# Nanobody Mutants against the Acidic Helix of Group-specific Protein

The surface that this nanobody covers is rich in acid. A helix of the target, Group-specific protein, presents glutamates and an aspartate with a methionine and a phenylalanine among them, and neighbouring loops add more glutamates, a valine and a few polar residues. A binder here has to satisfy negative charge and also cover greasy patches.

Every structure and every verdict on binding below is computed; none is an experimental measurement. The sequence shown for the target may be one domain of it. Residues are numbered sequentially along each chain, not by an antibody scheme.

Target, Group-specific protein: MKFDDQRLLGVRLGSVLVTEENQYLVIKKKDHYALLNIHNLECTHVEVQLEHLEEMLREDFQESITEIIAPEHIKIVAKNVI

Starting nanobody: QVQLQESGGGLVQAGGSLRLSCAASGRTSDIKRMGWFRQAPGKEREFVAAIFWRTGSAYDADSVKGRFAISRDNAKNTVYLQMNSLKPEDTAVYYCAASEVIKDGNYYSYQTYWGQGTQVTVSS

In silico complex, binder last:
């Protein structure tokens, strides 16, 4: 059996990576990817290819991904503002 | 502090092979990744290959894929770059790099250490 639908298994630009401690949005800055922590809004540069992001989190941050939320399932909602 | 010492550079004919070594010394326990970059005359420094220190998982640039292989010797705190099927375009100064991660609260940043570089010249 071949499994060739990358949309279901991978980290992509705009994915949210959920760990037990944090939630990271994958963004692009010029020629690099970065991880934006959506709670504290801090960015960390990503110096690896996206296929290595999960390993980078495990090795560098000691965090394991528990869920990957596809970009299509993410919305930013503005509430009532003055 | 981490000190990096490259060795193994030199002159080699096209199609030949060369093996670079990089020994890390000093406070090496916090290193997360080691790798190689290169800079040819008149060009910007470019990534070549890297290895995750703990797992030995390796990755490389498309320009060297299938020809170069990075590896690690745990006992010697040394990484190697095996370069095969060398081309004149591979002529450059090759730099060893090592990275550690600094965590301050939820902030992460990288400290990167660089070697002095070793010249690789590939003649046609």
């Amino acid at each position: 059996m071949k499994f060739d639908d990358q949309r279901l298994l991978g980290v992509r630009l705009g994915s949210v990576l959920v760990t037990e401690e944090n939630q990271y949005l994958v963004i692009k800055k010029k020629d690099h990817y970065a991880l934006l922590n959506i709670h504290n809004l801090e960015c960390t540069h990503v110096e690896v290819q996206l296929e290595h992001l999960e390993e980078m989190l495990r090795e560098d941050f000691q965090e394991s991904i528990t869920e990957i939320i596809a970009p299509e399932h993410i919305k930013i909602v503005a509430k009532n503002v003055i | 502090q981490v000190q990096l010492q490259e060795s193994g550079g030199g002159l080699v004919q096209a199609g030949g092979s060369l093996r670079l070594s990089c020994a890390a010394s000093g406070r090496t326990s916090d290193i997360k990744r080691m790798g190689w970059f290169r800079q040819a005359p008149g060009k910007e420094r470019e990534f070549v290959a890297a290895i995750f220190w703990r797992t030995g998982s390796a990755y490389d640039a498309d320009s060297v894929k299938g020809r170069f292989a990075i590896s690690r010797d745990n006992a010697k705190n040394t990484v190697y770059l095996q370069m095969n099927s060398l081309k004149p375009e591979d002529t450059a100064v090759y730099y060893c790099a090592a990275s550690e991660v600094i965590k301050d609260g939820n902030y992460y940043s990288y400290q990167t250490y660089w070697g002095q570089g070793t010249q690789v010249t590939v003649s046609s």

In the starting model, the first binding loop (CDR1) places Arg33 in a salt bridge with target Asp60. In CDR2, Phe52 lies against Glu55, Met56 and Glu59, Arg54 pairs with Glu59, Thr55 and Ser57 hydrogen-bond to Glu55, and Tyr59 covers Val48 and His52. In CDR3, Val101 and Tyr110 meet Asp60, Tyr107 rests on Glu42, and Tyr108 reaches Phe61 and Glu63. This is the first best design so far, and each mutant is built on whichever design holds that place.

## Arg33Ala

The mutation is in CDR1, where binder Arg33 forms its salt bridge with target Asp60. Alanine is small and uncharged.

With Arg33Ala, this binder is predicted to grip the target far worse, so the starting design stays the best so far. The model gives no trustworthy placement for Ala33, and so no new contacts to read. A likely reason is that alanine can offer Asp60 neither a charge nor a hydrogen bond.

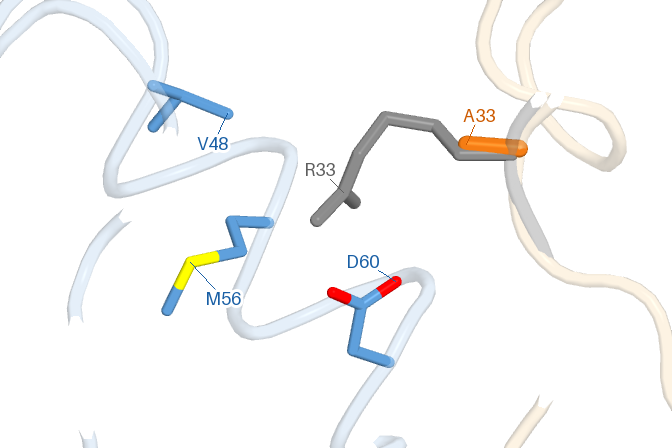
Arg33Ala laid onto the earlier design's pose, with the old side chain in gray, the new one in orange, and target residues Val48, Met56 and Asp60 in blue. Dashes in these pictures mark polar contacts in a single prediction; only those that persist from model to model count as bonds in the text.

## Phe52Lys + Arg54Trp

Both mutations are in CDR2. Phe52 packs against target Glu55, Met56 and Glu59; Arg54 packs on Glu59 and pairs with its charge. The mutant puts a charged chain where the ring was and a ring where the charge was.

With Phe52Lys + Arg54Trp in place, predicted binding falls steeply, and the starting design is kept. Neither new residue settles into a reliable position. Losing the positive partner of Glu59 probably hurts, but the pair cannot show which mutation costs more.

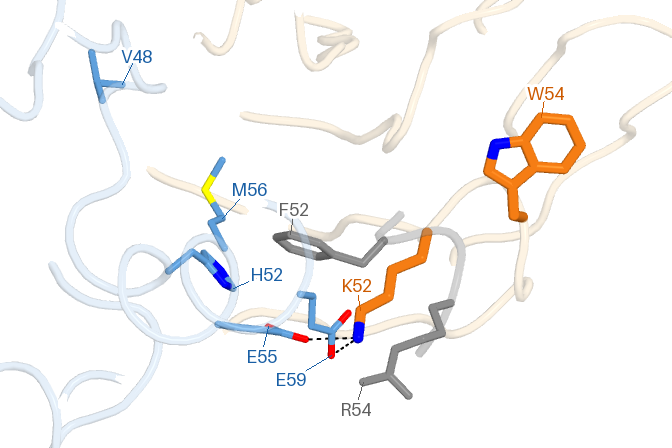
Phe52Lys and Arg54Trp beside target residues Val48, His52, Glu55, Met56 and Glu59.

## Tyr59Glu + Tyr107His

Tyr59, in CDR2, covers target Val48 and His52. Tyr107, in CDR3, rests on Glu42. One becomes an acid, the other a smaller, polar ring.

Incorporating Tyr59Glu + Tyr107His is expected to leave affinity about the same, and the starting design remains the one to build on. Glu59 still packs on Val48 and His52, now also touches Gln49, and hydrogen-bonds to His52 and to the backbone of Gln49. His107 adds a hydrogen bond to Glu42, and Phe52 gains packing on His52. These extra contacts bring no predicted gain, perhaps because a new negative charge sits poorly on an acidic surface.

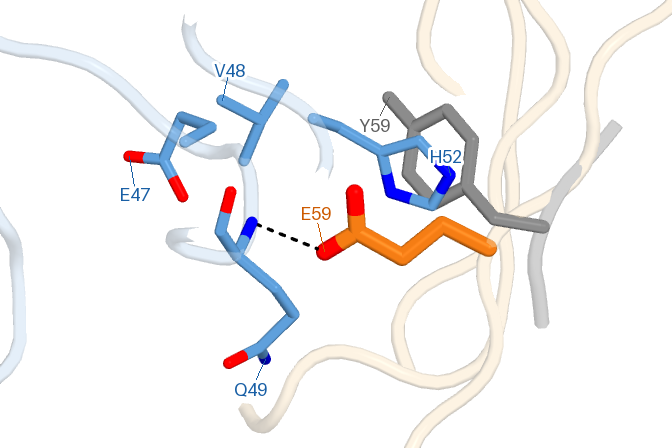
Tyr59Glu beside target residues Glu47, Val48, Gln49 and His52.

## Glu100Thr + Thr112His

Both positions are in CDR3, and neither Glu100 nor Thr112 has a steady contact with the target. The mutant removes an acid at one and introduces an aromatic, polar ring at the other.

The predicted affinity of Glu100Thr + Thr112His exceeds that of the best design so far, so this mutant takes its place. His112 hydrogen-bonds to target Glu47 and packs on it, while Thr100 still touches nothing steadily. Elsewhere, Lys32 packs on Asp60, Arg33 adds a salt bridge with Glu47, and Asn106 hydrogen-bonds to Asn22. The new partner for Glu47 plausibly helps, though the removal of Glu100 is not tested separately.

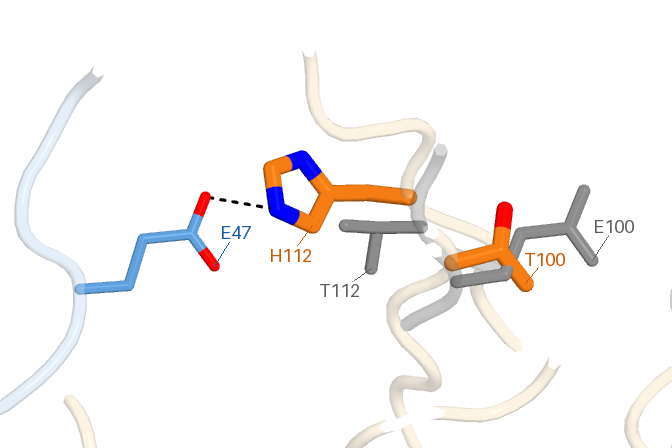
Thr112His and Glu100Thr, with target residue Glu47.

## Tyr107Phe

Tyr107 of CDR3 packs on target Glu42. Phenylalanine keeps the ring and drops the hydroxyl.

With Tyr107Phe, this binder is predicted to grip the target about as well as before, and the best design so far is unchanged. Phe107 keeps the packing on Glu42, while Asn106 loses its hydrogen bond to Asn22. The hydroxyl made no recorded hydrogen bond to the target, which may be why its loss matters little.

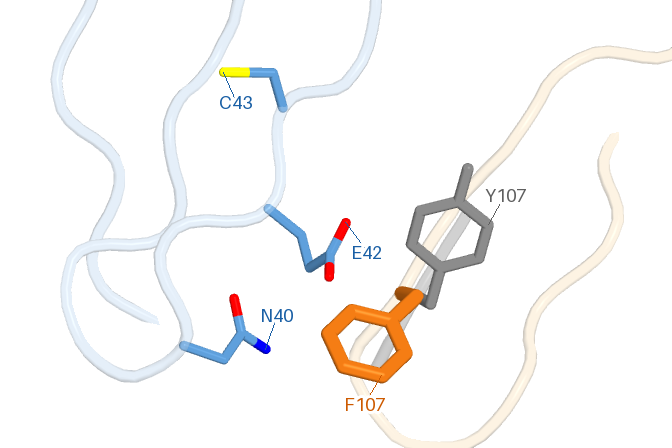
Tyr107Phe beside target residues Asn40, Glu42 and Cys43.

## Tyr107Lys + Tyr108Arg

These neighbours are in CDR3. Tyr107 packs on target Glu42; Tyr108 packs on Phe61 and hydrogen-bonds to Glu63. Both rings give way to long, positively charged chains.

With Tyr107Lys + Tyr108Arg in place, predicted binding rises, and this mutant becomes the best design so far. Arg108 forms salt bridges with Glu21 and Glu63, keeps its packing on Phe61, and hydrogen-bonds to Thr44 through its own backbone. Lys107 still packs on Glu42. Around them, Arg33 trades its salt bridge with Glu47 for packing on Asp60, Phe37 packs on Glu47, and Lys103 gives up a salt bridge with Glu21 but hydrogen-bonds to the backbone of Phe61. Asn106 loses its bond to Asn22. Positive charge among these acids is the likely benefit, most visibly at position 108, although the two mutations arrive together.

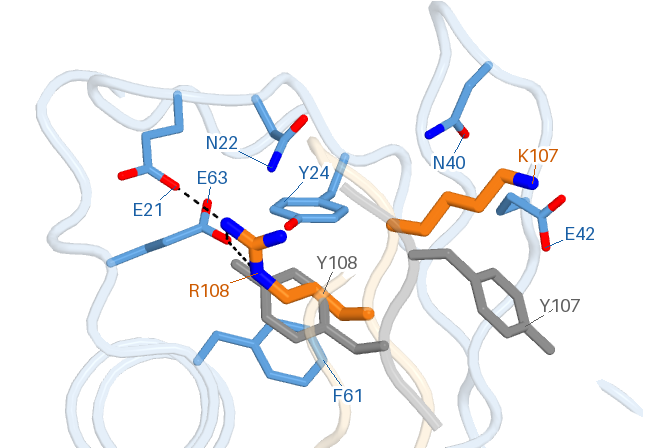
Tyr108Arg and Tyr107Lys among target residues Glu21, Asn22, Tyr24, Asn40, Glu42, Phe61 and Glu63.

## Lys32Tyr + Phe52Lys

Lys32, in CDR1, packs on target Asp60. Phe52, in CDR2, still lies over Glu55, Met56 and Glu59.

Incorporating Lys32Tyr + Phe52Lys is expected to reduce affinity greatly, so the best design so far stands. No dependable pose emerges for either residue. Exchanging the greasy Phe52 ring beside Met56 for a charged chain is a plausible cause, but Lys32Tyr may contribute.

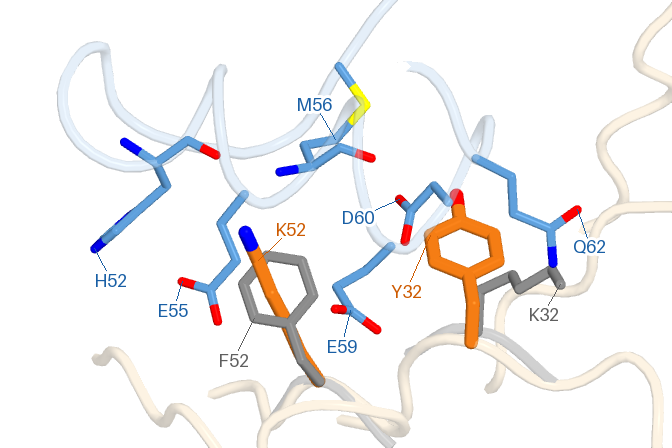
Lys32Tyr and Phe52Lys laid onto the earlier design's pose, near target residues His52, Glu55, Met56, Glu59, Asp60 and Gln62.

## Thr55Ser + Asn106Gly

Thr55, in CDR2, hydrogen-bonds to target Glu55 and packs on Glu59. Asn106, in CDR3, now hydrogen-bonds to Asn40. Both mutations trim the side chain.

The predicted affinity of Thr55Ser + Asn106Gly roughly equals that of the best design so far, which is retained. Ser55 makes only slight contact with Glu55 and Glu59, while Gly106 hydrogen-bonds to Asn37 through its backbone. Packing by Phe37 on Glu47 and by Arg54 on Glu59 disappears, as does a hydrogen bond from Lys103 to Gln62. In return, Arg33, Tyr110 and His112 all engage Glu47. These gains may offset the losses.

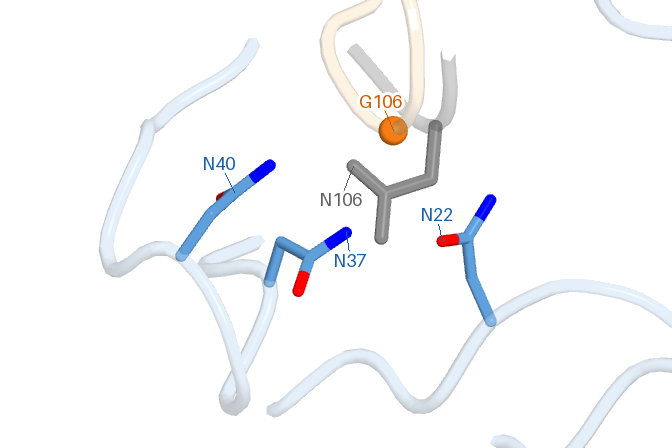
Asn106Gly beside target residues Asn22, Asn37 and Asn40.

## Arg108Trp

Arg108 of CDR3 holds salt bridges with target Glu21 and Glu63, a backbone hydrogen bond to Thr44, and packing on Phe61. Tryptophan is large and aromatic but carries no charge.

With Arg108Trp, this binder is predicted to grip the target worse, and Arg108 stays in the best design so far. Trp108 keeps only the packing on Phe61. Lys103 recovers a salt bridge with Glu21 but leaves Phe61, and Arg33 no longer packs on Asp60. New packing by Phe52 on His52 and Tyr110 on Val46 does not make up the difference. The lost charge is the likeliest cause.

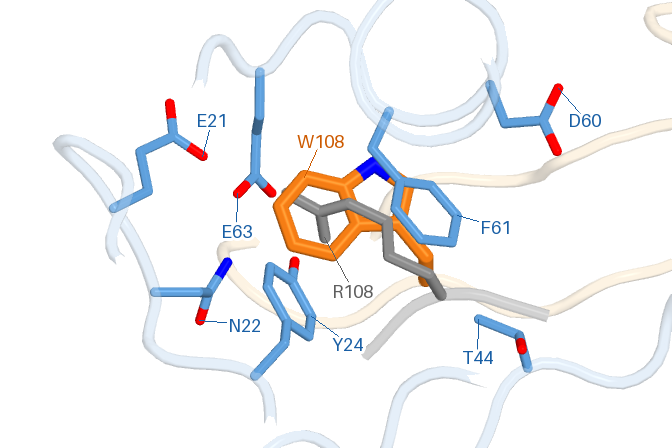
Arg108Trp beside target residues Glu21, Asn22, Tyr24, Thr44, Asp60, Phe61 and Glu63.

## Arg33Lys + Arg54His

Arg33, in CDR1, packs on target Asp60 and pairs with its charge. Arg54, in CDR2, does the same with Glu59.

With Arg33Lys + Arg54His in place, predicted binding drops sharply, and both arginines are kept. The model finds no convincing position for Lys33 or His54. Since lysine retains a positive charge, loss of charge at position 33 cannot be the explanation; the contacts do not settle which mutation is at fault.

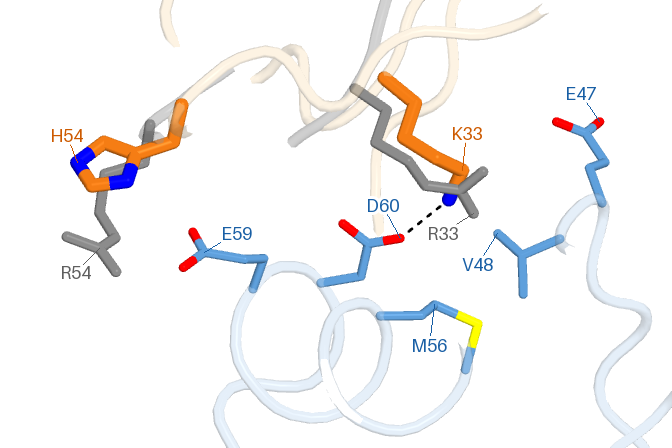
Arg33Lys and Arg54His beside target residues Glu47, Val48, Met56, Glu59 and Asp60.

## Arg108Leu + Tyr110Ser

Both positions are in CDR3. Arg108 keeps the contacts described above; Tyr110 packs on target Thr44, Asp60 and Phe61 and hydrogen-bonds to Asp60.

Incorporating Arg108Leu + Tyr110Ser is expected to cut affinity heavily, leaving the best design so far in place. Neither replacement has a pose worth interpreting. Leucine cannot pair with Glu21 or Glu63, and serine has no ring to pack, so either change could contribute.

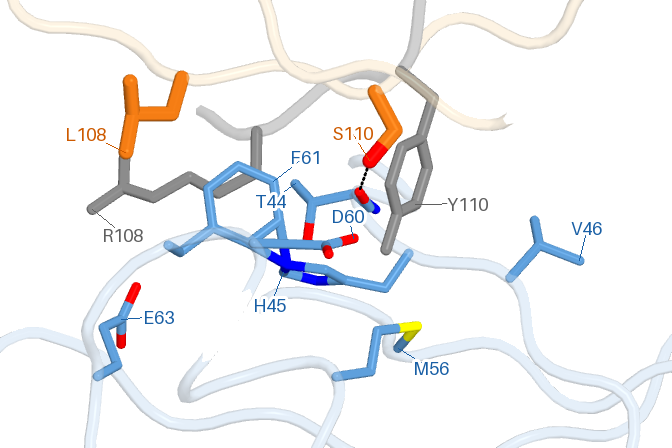
Arg108Leu and Tyr110Ser beside target residues Thr44, His45, Val46, Met56, Asp60, Phe61 and Glu63.

## Ser57His + Val101Ile

Ser57, in CDR2, hydrogen-bonds to target Glu55. Val101, in CDR3, packs on Asp60 and Phe61. Both side chains grow.

The predicted affinity of Ser57His + Val101Ile trails that of the best design so far, which carries on. His57 keeps the bond to Glu55 and adds packing, and Ile101 keeps both of its neighbours. Only Lys103's packing on Phe61 is lost, so the contacts do not really explain the decline.

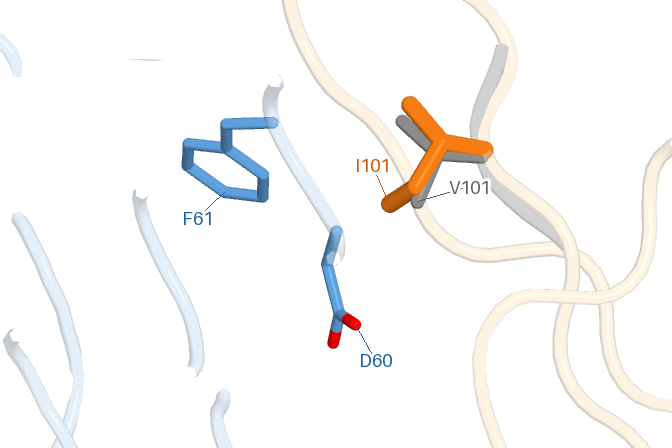
Val101Ile beside target residues Asp60 and Phe61.

## Ser57Gly + Arg108Lys

Ser57 supplies its hydrogen bond to target Glu55, and Arg108 its salt bridges with Glu21 and Glu63. Glycine removes one side chain; lysine preserves the charge of the other.

With Ser57Gly + Arg108Lys, this binder is predicted to hold the target less well, and the best design so far is not replaced. Lys108 retains the salt bridges, the packing on Phe61 and the backbone bond to Thr44, and adds a hydrogen bond to the backbone of Phe61. Gly57 scarcely meets Glu55. Thr55 also loses its bond to Glu55, Phe37 its packing on Glu47, and Arg54 its packing on Glu59. The weakened hold on Glu55 is a likely factor, but the mutations are not separated.

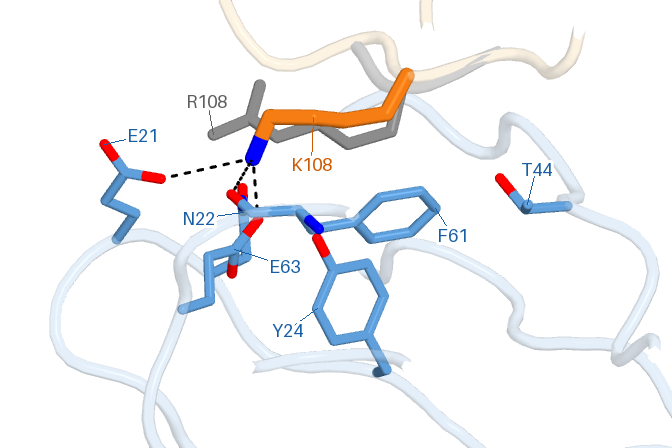
Arg108Lys beside target residues Glu21, Asn22, Tyr24, Thr44, Phe61 and Glu63.

## Arg54Gly + Asn106Gly

Arg54 packs on target Glu59 and forms a salt bridge with it. Asn106 hydrogen-bonds to Asn40. Both side chains are removed.

With Arg54Gly + Asn106Gly in place, predicted binding falls, and the best design so far holds. Gly54 has only a marginal contact with Glu59, and Gly106 has no steady one. Arg33 regains a salt bridge with Glu47, but Phe37 leaves that residue and Lys103 loses Gln62. Asn106Gly also occurs in the level Thr55Ser pair, which makes the lost charge at position 54 the stronger suspect, though not a proven one.

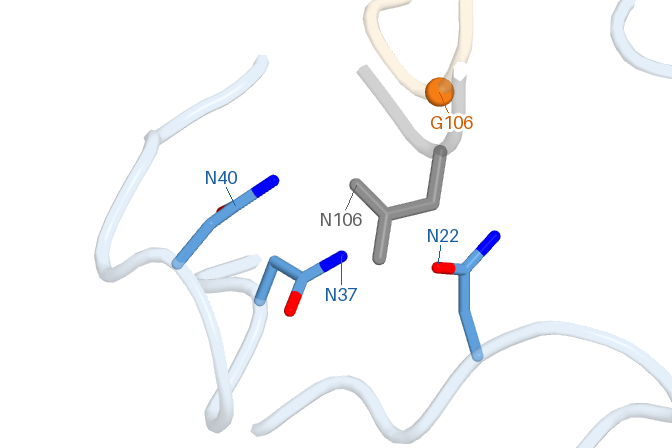
Asn106Gly beside target residues Asn22, Asn37 and Asn40.

## Thr55His + Arg108Tyr

Thr55 hydrogen-bonds to target Glu55 and packs on Glu59; Arg108 bridges Glu21 and Glu63. The second mutation restores the starting tyrosine at position 108.

Incorporating Thr55His + Arg108Tyr is expected to reduce affinity by a wide margin, so neither mutation is carried forward. His55 reproduces the contacts of Thr55. Tyr108 packs on Phe61 and Glu63 and hydrogen-bonds to Glu63, but its salt bridges are gone. Lys103 pairs with Glu21 yet leaves Phe61, Phe37 leaves Glu47, and Arg33 and Tyr110 now engage Glu47. Lost charge at position 108 probably contributes; the size of the fall remains unexplained.

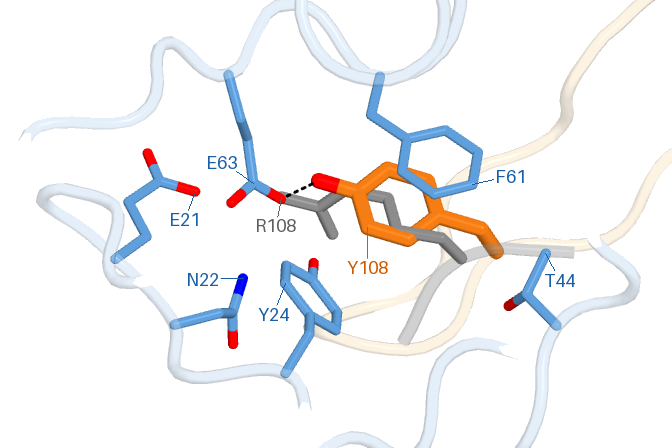
Arg108Tyr beside target residues Glu21, Asn22, Tyr24, Thr44, Phe61 and Glu63.

## Phe52Lys

Here the CDR2 mutation stands alone. Phe52 packs on target Glu55, Met56 and Glu59, and lysine replaces its ring with a flexible, charged chain.

The predicted affinity of Phe52Lys trails far behind that of the best design so far, which keeps its phenylalanine. Lys52 has no reliable pose. With no companion mutation to blame, the drop belongs to this substitution: positive charge near the glutamates evidently does not compensate, in the model, for the lost aromatic packing.

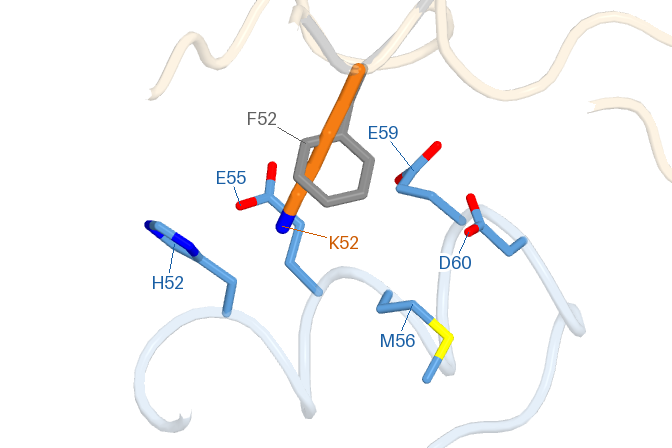
Phe52Lys laid onto the earlier design's pose, near target residues His52, Glu55, Met56, Glu59 and Asp60.

## Arg33His

Arg33 of CDR1 packs on target Asp60 and forms a salt bridge with it. Histidine is shorter, with an aromatic ring that can also hydrogen-bond.

With Arg33His, this binder is predicted to grip the target far better, and the mutant becomes the best design so far. His33 hydrogen-bonds to Asp60 and packs on both Asp60 and Val46. Phe52 extends its packing to Val48 and His52, and Phe47 packs on Glu47; Arg108 loses its backbone bond to Thr44. The likely advantage is a ring that covers greasy Val46 while still satisfying Asp60.

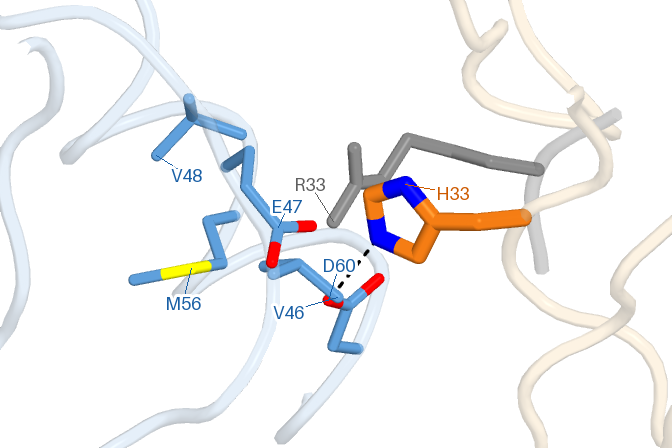
Arg33His beside target residues Val46, Glu47, Val48, Met56 and Asp60.

## The final design

The overall best is the Arg33His mutant, which also carries Glu100Thr, Tyr107Lys, Tyr108Arg and Thr112His. It is predicted to bind far better than the starting nanobody, and its modelled interface is confident.

Final nanobody: QVQLQESGGGLVQAGGSLRLSCAASGRTSDIKHMGWFRQAPGKEREFVAAIFWRTGSAYDADSVKGRFAISRDNAKNTVYLQMNSLKPEDTAVYYCAASTVIKDGNKRSYQHYWGQGTQVTVSS

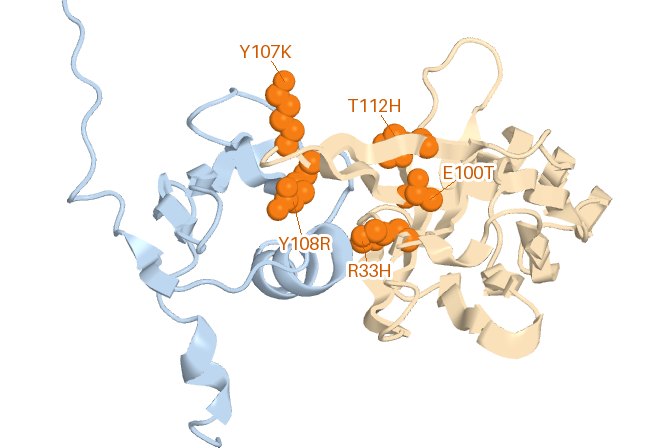
The whole final complex, with the target in pale blue, the binder in pale orange, and the side chains that differ from the start as orange spheres.

## What this target wants from a binder

The predictions favor aromatic packing combined with well-placed positive or polar groups. Position 52 needs phenylalanine over Glu55, Met56 and Glu59; lysine fails there even alone. Position 33 favors histidine, which serves Asp60 and Val46 together. Alanine does poorly, and lysine does too, though only alongside Arg54His.

Position 108 favors arginine between Glu21 and Glu63. Tryptophan alone is worse, and leucine, lysine and tyrosine appear only in losing pairs, so lysine's own effect remains open. Arg54 is worth keeping opposite Glu59, since every mutant that replaces it declines, always with a second mutation present. Tyr110 looks valuable for its ring and its bond to Asp60, on the evidence of a single pair. His112 is a promising partner for Glu47, with the same caution about Glu100Thr.

Position 107 is more forgiving: phenylalanine is level alone, and histidine is level in a pair. What the predictions advise against is giving up the ring at 52 or the charge at 108, and assuming that more contacts must mean tighter binding.